# Design review: a nanobody against a Pseudomonas NYN domain-containing protein

The target is an NYN domain-containing protein from Pseudomonas.

Target sequence: MRTGIYVDSDNISSSGGSYMRYETLRRFYEASSVVTIAKAYHAFDEVLAEEKPEYANWHAAHVARIQGAGFRLLIKPVKRYNNDTGTSRKGNVDVELTVDVLTQADKLDRVVLVTGDGDFVALAQALQAKGVRVEVVAFKNISSDLVQIADVFLNAYLIPDILAGDAQPRDRVIQIMNVDLNGQRAFYSCLEQAPTSLSPDDPAWLRGELRLTKSMIDSRNFRPGKILAWRGRNADEQAFEVLATQRL

Starting nanobody, numbered sequentially rather than by an antibody scheme: QLQLQESGPGLVKPSETLSLTCTVSGGSVDDDFFFWSWIRQPPGKGLEWIGHIHNSRYTDYNPSLENRVTISVDTSKNQFSLKLSSVTAADTAVYYCARTLKFEGYPYDFDYRGQGTLVTVSS

The two are predicted to dock like this:
């Protein structure tokens, strides 16, 4: 199976993934396929880089990390506009990404879109019409329409070791799949390693249940689609951090 | 030069909604590269990130506050706003609006910040 990974880097960096490890993302899909294409798309403001050394330094490090992980990086210059309220910066890579994916789709069995941007619904549909499997990966602020159209949606927090350094939750990341309030239980899924197949029953998927205390129920943090960091100690509200909410 | 100015009531009763506006001048809130952020500093404590908004209406909130927080942007007035519902004395703090480069991921790395406004929750 031939996989193309296409990263909307600016969307991801602004949506929980600013410390995403691109090598970890690539290796996750290499467990089940041959990753033949890995591309990332980034808008760069050269004027801002001259004005702010910290932005220039971040950009250089960002480029090095992406390229070092074996991604080809397309860098688009930002357009600046001056109006009555001041300078406005416009730069997105939706067209460049879309053209690349559609041009390369004939050589792929799976396209992984790493973005939460709902503007890519039409791209996903066009790929599916060509018989290409479309998977979507993102951390936060994900279009419900994009999730619904994708053949598979994966919340990126569930990918083991996906965030660098202190940005990575130290303990297990779980997704609440369903809840039985009368039985005071929530059922969850998590990953400790990359799946090696496309089966939703791949043994990499670990499943379990939580007993819900009154405070956990009252918090409303234990509902289907919640993404939680769980320390694996006492199963009370204090042992969990809400990372994101996804509709299933 | 970019300037940010907080405005709103300095006194809020418990259980009510704290509402603040940040007016931006010398720059546009309609900017793809920046988040428009709210932070606060409770008395005797460090800075606490509340959340931010992008010009696409995309928001991210501190998980400890997300059930009570709404941040919005009005590009026509070049403003963004904070609403924090069901306040208690623990919400007494100096509130700041700020601009953050979206690609850095640290909520406390501000290139411009307002002077701050004290909001007291009086029981």
């Amino acid at each position: 199976m031939r996989t193309g990974i296409y990263v909307d880097s600016d969307n991801i960096s602004s949506s929980g993934g600013s410390y995403m490890r691109y090598e970890t993302l690539r290796r996750f899909y290499e467990a089940s396929s041959v990753v033949t294409i890995a591309k990332a798309y980034h808008a760069f403001d050269e004027v801002l880089a001259e004005e702010k050394p910290e932005y220039a330094n971040w950009h250089a490090a960002h480029v090095a990390r992406i390229q070092g992980a074996g991604f080809r990086l397309l860098i688009k210059p930002v357009k600046r506009y001056n109006n009555d309220t001041g300078t406005s910066r416009k730069g997105n890579v939706d067209v460049e990404l879309t053209v690349d994916v559609l041009t390369q789709a004939d050589k792929l069995d799976r396209v992984v879109l790493v973005t939460g941007d709902g503007d890519f619904v039409a791209l996903a549909q066009a790929l599916q019409a060509k018989g290409v499997r479309v998977e979507v990966v993102a951390f936060k602020n994900i279009s419900s329409d994009l999730v619904q159209i994708a053949d598979v949606f994966l919340n990126a927090y569930l990918i083991p070791d996906i965030l660098a350094g202190d940005a990575q939750p130290r303990d297990r990341v779980i997704q609440i799949m369903n809840v039985d309030l009368n039985g005071q239980r929530a059922f969850y899924s998590c990953l400790e390693q990359a799946p090696t197949s496309l089966s939703p029953d791949d043994p990499a998927w670990l499943r379990g249940e939580l007993r819900l205390t009154k405070s956990m129920i009252d918090s409303r943090n234990f509902r289907p689609g919640k993404i939680l960091a769980w320390r694996g100690r006492n199963a009370d509200e204090q042992a969990f951090e809400v990372l994101a909410t996804q509709r299933l | 030069q970019l300037q940010l100015q907080e405005s709103g009531p300095g006194l809020v009763k418990p259980s009510e909604t704290l509402s603040l506006t940040c007016t931006v001048s010398g720059g546009s809130v309609d900017d793809d590269f920046f988040f428009w952020s709210w932070i606060r500093q409770p008395p005797g404590k460090g800075l606490e990130w509340i959340g931010h908004i992008h010009n696409s209406r995309y928001t991210d909130y501190n998980p400890s506050l997300e059930n009570r927080v709404t941040i919005s942007v009005d590009t026509s007035k070049n403003q963004f706003s904070l609403k924090l519902s069901s306040v208690t004395a623990a919400d007494t703090a100096v509130y700041y609006c700020a601009r953050t480069l979206k690609f850095e991921g640290y909520p406390y790395d501000f290139d411009y910040r307002g002077q701050g406004t004290l909001v007291t929750v009086s029981s």

All structures and effects on binding here are computed, not measured, and reflect how a structure prediction model judges the interface.

## Round 1: D31E

D31E, in the binder's CDR1, is disfavored by the calculation relative to the starting design. Asp31 rests against target Ser88 and Arg89, forming both a salt bridge with Arg89 and a hydrogen bond to its backbone. With glutamate, the binder cannot be placed reliably. The charge is unchanged, so the extra methylene probably spoils a closely spaced arrangement. Asp31 stays.

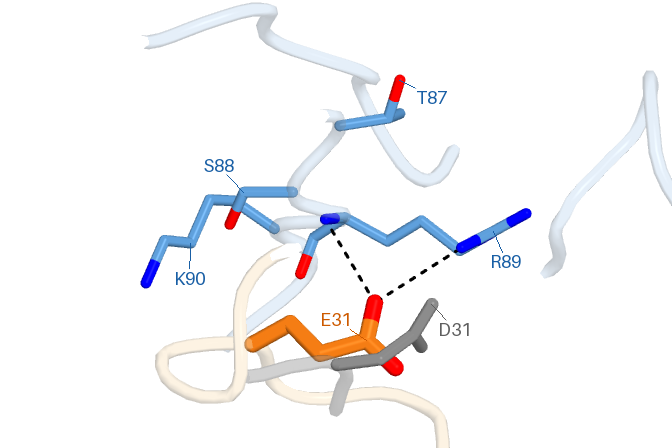
D31E, with the old side chain in gray, the new one in orange, and target Thr87, Ser88, Arg89 and Lys90 in blue. Only one of the repeated predictions is pictured each time, with dashes for its possible hydrogen bonds; the text follows the consensus of the predictions, so the two can differ.

## Round 2: R57G

In CDR2, R57G ranks about level with the running best and is not kept. Neither arginine nor glycine holds a steady contact with the target, which may explain why so large a side chain is dispensable here. A backbone hydrogen bond between binder Ser28 and target Thr87 disappears at no evident cost.

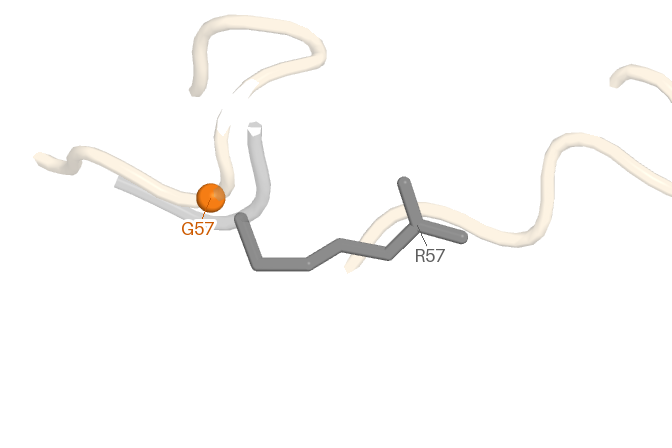
R57G, with no target residue near enough to be drawn.

## Round 3: G27Q

The calculation is indifferent to G27Q in CDR1, so Gly27 remains. Both residues make the same backbone-to-backbone hydrogen bond with target Thr85, which needs no side chain. Elsewhere, binder Arg57 gains salt bridges with target Asp117 and Asp119, and binder Tyr58 a hydrogen bond to Asp117, without lifting the ranking.

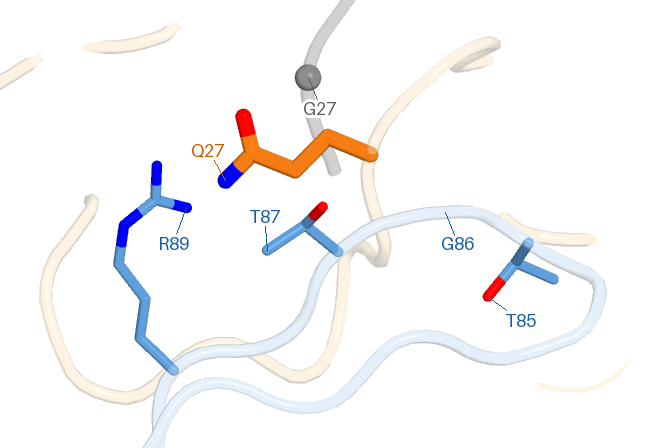
G27Q beside target Thr85, Gly86, Thr87 and Arg89.

## Round 4: D32G

D32G, also in CDR1, ranks far lower and is dropped. Asp32 pairs its backbone with that of target Arg89, lies against Lys90 in a salt bridge, and hydrogen-bonds to the backbone of Gly91. The glycine variant has no dependable predicted placement. Losing the carboxylate and loosening the loop could both contribute.

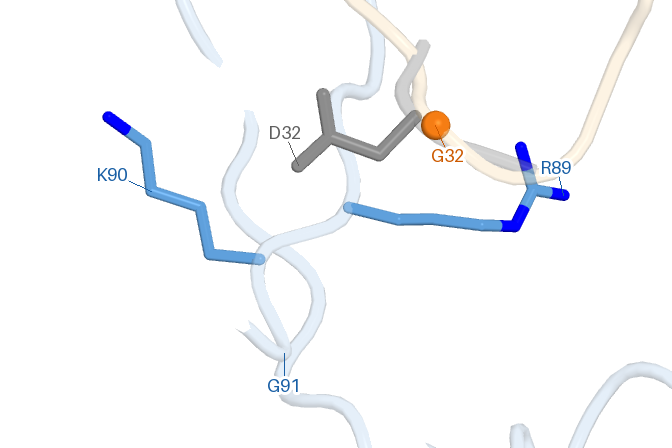
D32G with target Arg89, Lys90 and Gly91.

## Round 5: N55Q

Lengthening a CDR2 amide with N55Q is computed to be roughly neutral. Asparagine and glutamine each only graze target Lys90, so the added reach appears to find nothing useful. The starting design is still the running best.

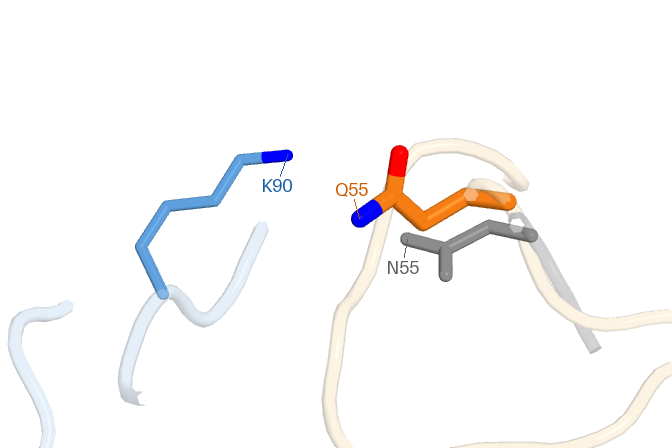
N55Q near target Lys90.

## Round 6: G105L

G105L, in CDR3, is favored by the calculation and enters the running best. Gly105 brushes target Ser18 and Tyr19, and Leu105 makes only glancing contact with Tyr19. These contacts do not explain the gain, though replacing a flexible glycine may steady the loop.

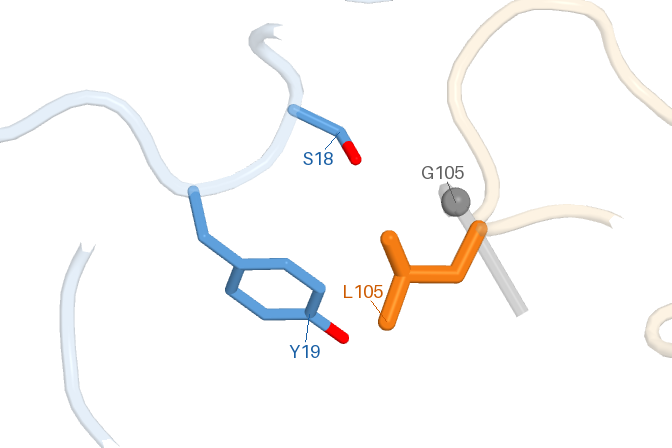
G105L alongside target Ser18 and Tyr19.

## Round 7: D32N

Made on the design carrying Leu105, the CDR1 change D32N is computed to be strongly unfavorable. In the running best, Asp32 touches target Lys90 and hydrogen-bonds with the backbones of Arg89 and Gly91. With asparagine, the model finds no convincing binding arrangement. Asparagine keeps nearly the same shape yet fails as glycine does, which suggests that negative charge matters beside this basic strand. Asp32 is retained.

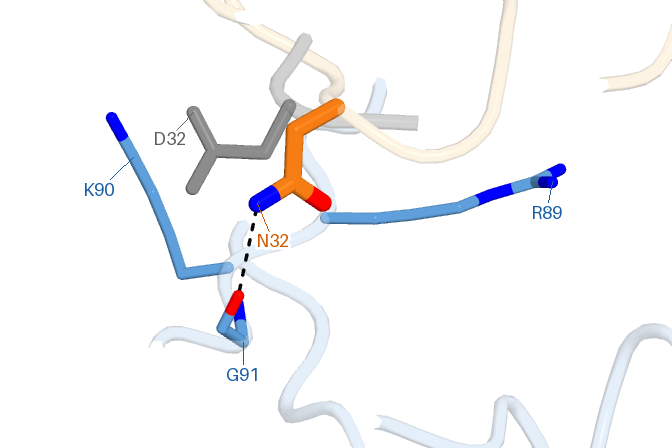
D32N next to target Arg89, Lys90 and Gly91.

## Round 8: F35Y

Adding a hydroxyl in CDR1 through F35Y gives a design that ranks lower and is set aside. Either ring sits against target Ser14, but binder Lys102 loses its contact with Ser14, and binder Phe103 its contact with target Asp10. The hydroxyl may therefore disturb how CDR3 settles. The Arg57 and Tyr58 interactions seen in round 3 reappear without rescuing the design.

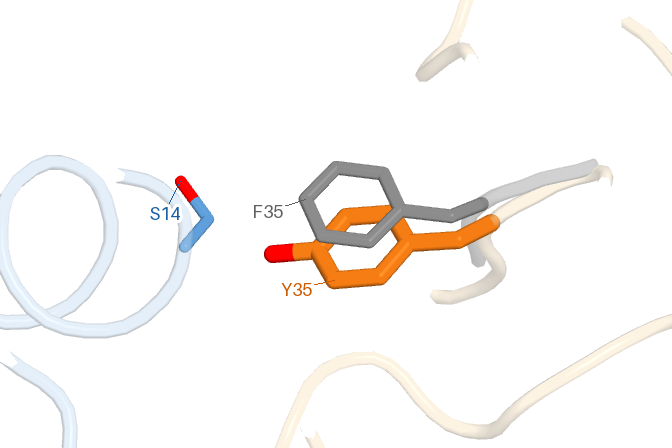
F35Y with target Ser14.

## Round 9: Y106R

Y106R, in CDR3, leaves the ranking essentially unchanged and is not carried forward. Neither side chain engages the target consistently, so trading an aromatic ring for a positive charge seems to matter little here.

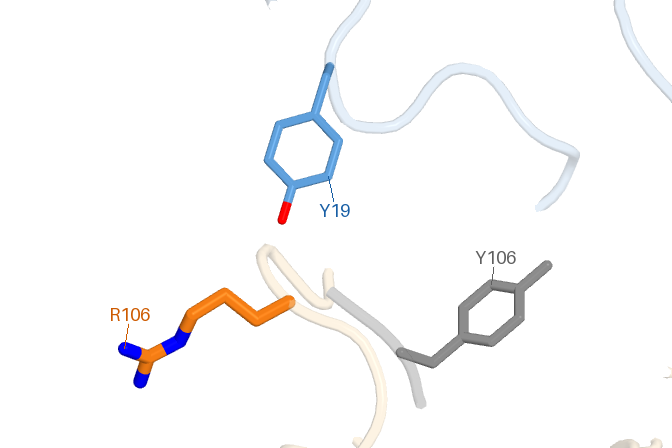
Y106R near target Tyr19, with the old binder overlaid on the new pose.

## Round 10: F103K

The calculation disfavors F103K in CDR3. Phe103 nestles against target Asp10, Tyr55 and Trp58, whereas lysine gives up these contacts and ends up near the like charge of target Lys140. Lost aromatic packing and repulsion are both plausible causes. Other contacts shift too: binder Lys102 moves from target Ser14 to Trp58, and binder Asp32 loses its hydrogen bond to target Gly91. Phe103 stays.

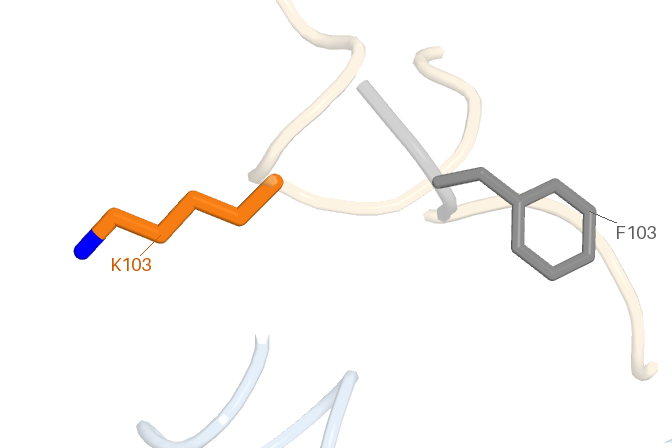
F103K, with the old binder overlaid on the new pose and no target residue close enough to draw.

## Round 11: Y112E

With Y112E in CDR3, the design ranks about the same, and the running best stands. Neither residue has a lasting target contact. Binder Arg57 gains a salt bridge with target Asp117 and binder Leu105 meets target Ser18, while binder Asp30 and Asp32 lose hydrogen bonds to target Ser88 and Gly91, respectively. These shifts may cancel or simply be minor.

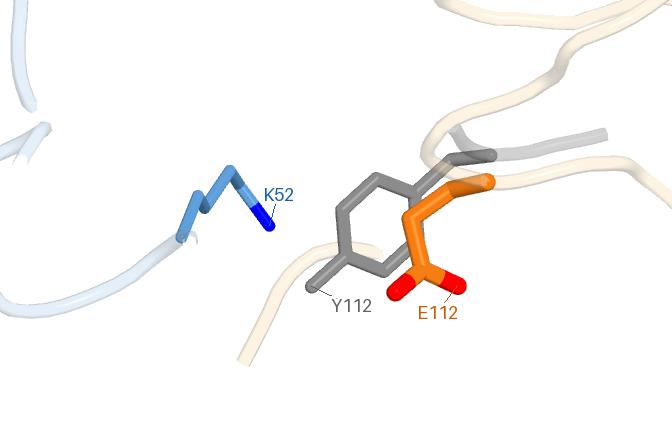
Y112E with target Lys52.

## Round 12: D60Y

D60Y, in CDR2, is heavily disfavored by the calculation and is discarded. Asp60 forms a salt bridge with target Lys140, and with tyrosine in its place the binder's position becomes uncertain. The charge pair may be an anchor, although this change cannot separate the loss of charge from the arrival of a bulky ring.

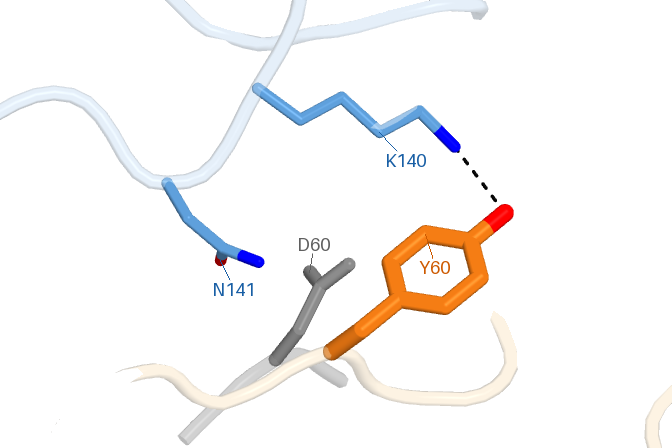
D60Y beside target Lys140 and Asn141.

## Round 13: K102Y

The CDR3 change K102Y ranks far higher and joins G105L in the running best. Lys102 contacts only target Ser14, while tyrosine spans Ser13, Ser14 and Trp58. A broad, rigid ring probably fills the space between these helical residues better than a flexible, charged chain.

The surroundings also adjust. Binder Leu101 moves from target Tyr55 to Glu54, and binder Phe103 gains contact with Glu54 and a backbone hydrogen bond to target Ser18. Target Arg89 loses its contact with binder Phe34 but is no longer near the like charge of binder Arg99.

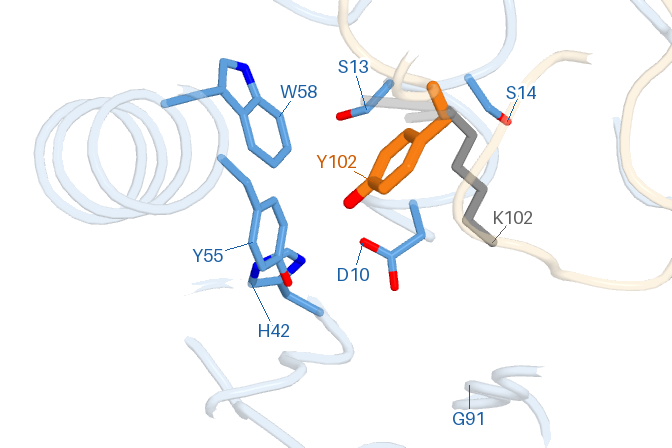
K102Y among target Asp10, Ser13, Ser14, His42, Tyr55, Trp58 and Gly91.

## Round 14: Y102R

At the same position, Y102R is computed to be highly unfavorable. Arginine forms a salt bridge with target Asp10 but gives up the tyrosine's contacts with Ser13, Ser14 and Trp58. Binder Leu101 returns from target Glu54 to Tyr55, and the backbone bond between binder Ser28 and target Thr87 is lost. The new charge pair apparently cannot replace the ring's fit, and Tyr102 is kept.

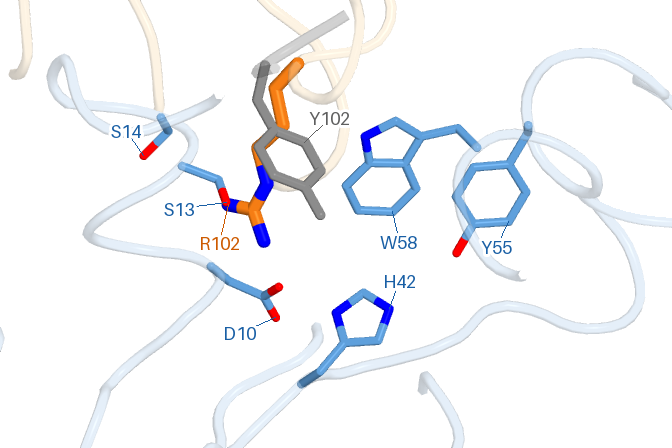
Y102R with target Asp10, Ser13, Ser14, His42, Tyr55 and Trp58.

## Round 15: R57Q

R57Q, in CDR2, ranks lower than the running best, so Arg57 remains. Arginine only skims target Asp117 and glutamine has no steady partner, while binder Tyr102 gains a hydrogen bond to target Asp10. A weak attraction to Asp117 might count in this background, but glycine is tolerated in round 2, and the contacts leave the decline largely unexplained.

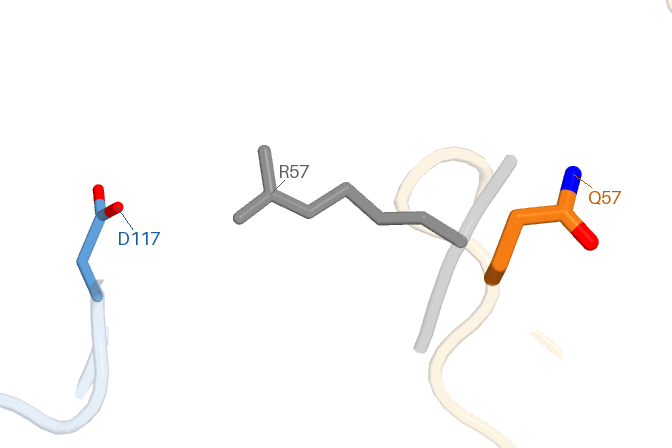
R57Q near target Asp117.

## Round 16: Y102I

The calculation strongly disfavors Y102I in CDR3, and it is not adopted. Where tyrosine reaches target Ser13, Ser14 and Trp58, isoleucine scarcely meets Ser13. Target Arg89 again touches binder Phe34 and lies near the like charge of binder Arg99. Hydrophobicity alone seems insufficient, since the short, branched side chain lacks the ring's reach and flat face.

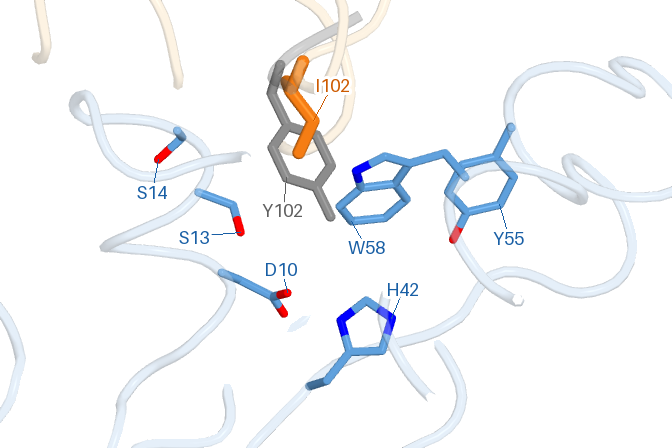
Y102I among target Asp10, Ser13, Ser14, His42, Tyr55 and Trp58.

## The final design and what the target wants

The best design overall comes from round 13. It carries G105L and K102Y, ranks far higher than the start, and has a confidently predicted interface.

Final sequence: QLQLQESGPGLVKPSETLSLTCTVSGGSVDDDFFFWSWIRQPPGKGLEWIGHIHNSRYTDYNPSLENRVTISVDTSKNQFSLKLSSVTAADTAVYYCARTLYFELYPYDFDYRGQGTLVTVSS

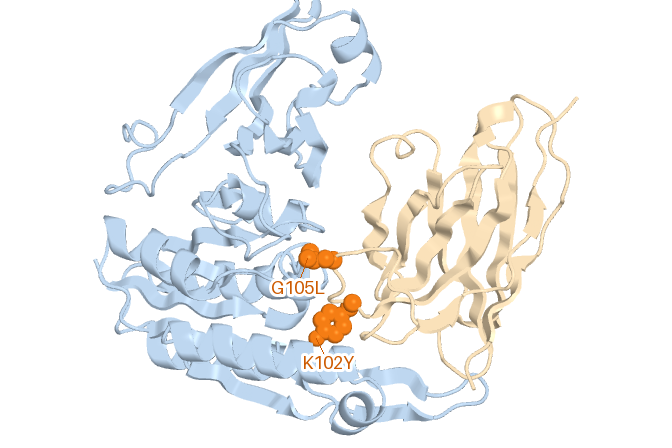
The whole final complex, with the target in pale blue, the binder in pale orange, and the changed side chains Leu105 and Tyr102 as orange spheres.

The predictions favor an acidic CDR1 that hydrogen-bonds along the target backbone at Thr85, Thr87 and Arg89. Binder Asp31 pairs with target Arg89, and binder Asp30 and Asp32 with target Lys90. Aspartate is preferred to the alternatives tried at 31 and 32, and also at 60, opposite target Lys140. Further salt bridges join binder Glu66 and Asp111 to target Lys226 and Lys52, respectively, and binder Phe33 lies among target Asp45, Leu48, Tyr55, Val78 and Arg89, but no round tests these binder positions.

Against the target's helices, the predictions favor aromatic binder side chains: Tyr102 across Ser13, Ser14 and Trp58, Phe103 on Glu54, Tyr55 and Trp58, and Phe35 on Ser14. Leucine is preferred to glycine at binder position 105, where it contacts target Asp166 and Ala167 in the final model. The changes tried at 27, 55, 106 and 112 make little difference, and the evidence at 57 is mixed.

For predicted binding, the binder changes to avoid are lengthening Asp31, removing the charge of Asp32, putting tyrosine at 60 or 35, and replacing the rings at 102 or 103 with basic side chains or, at 102, with isoleucine.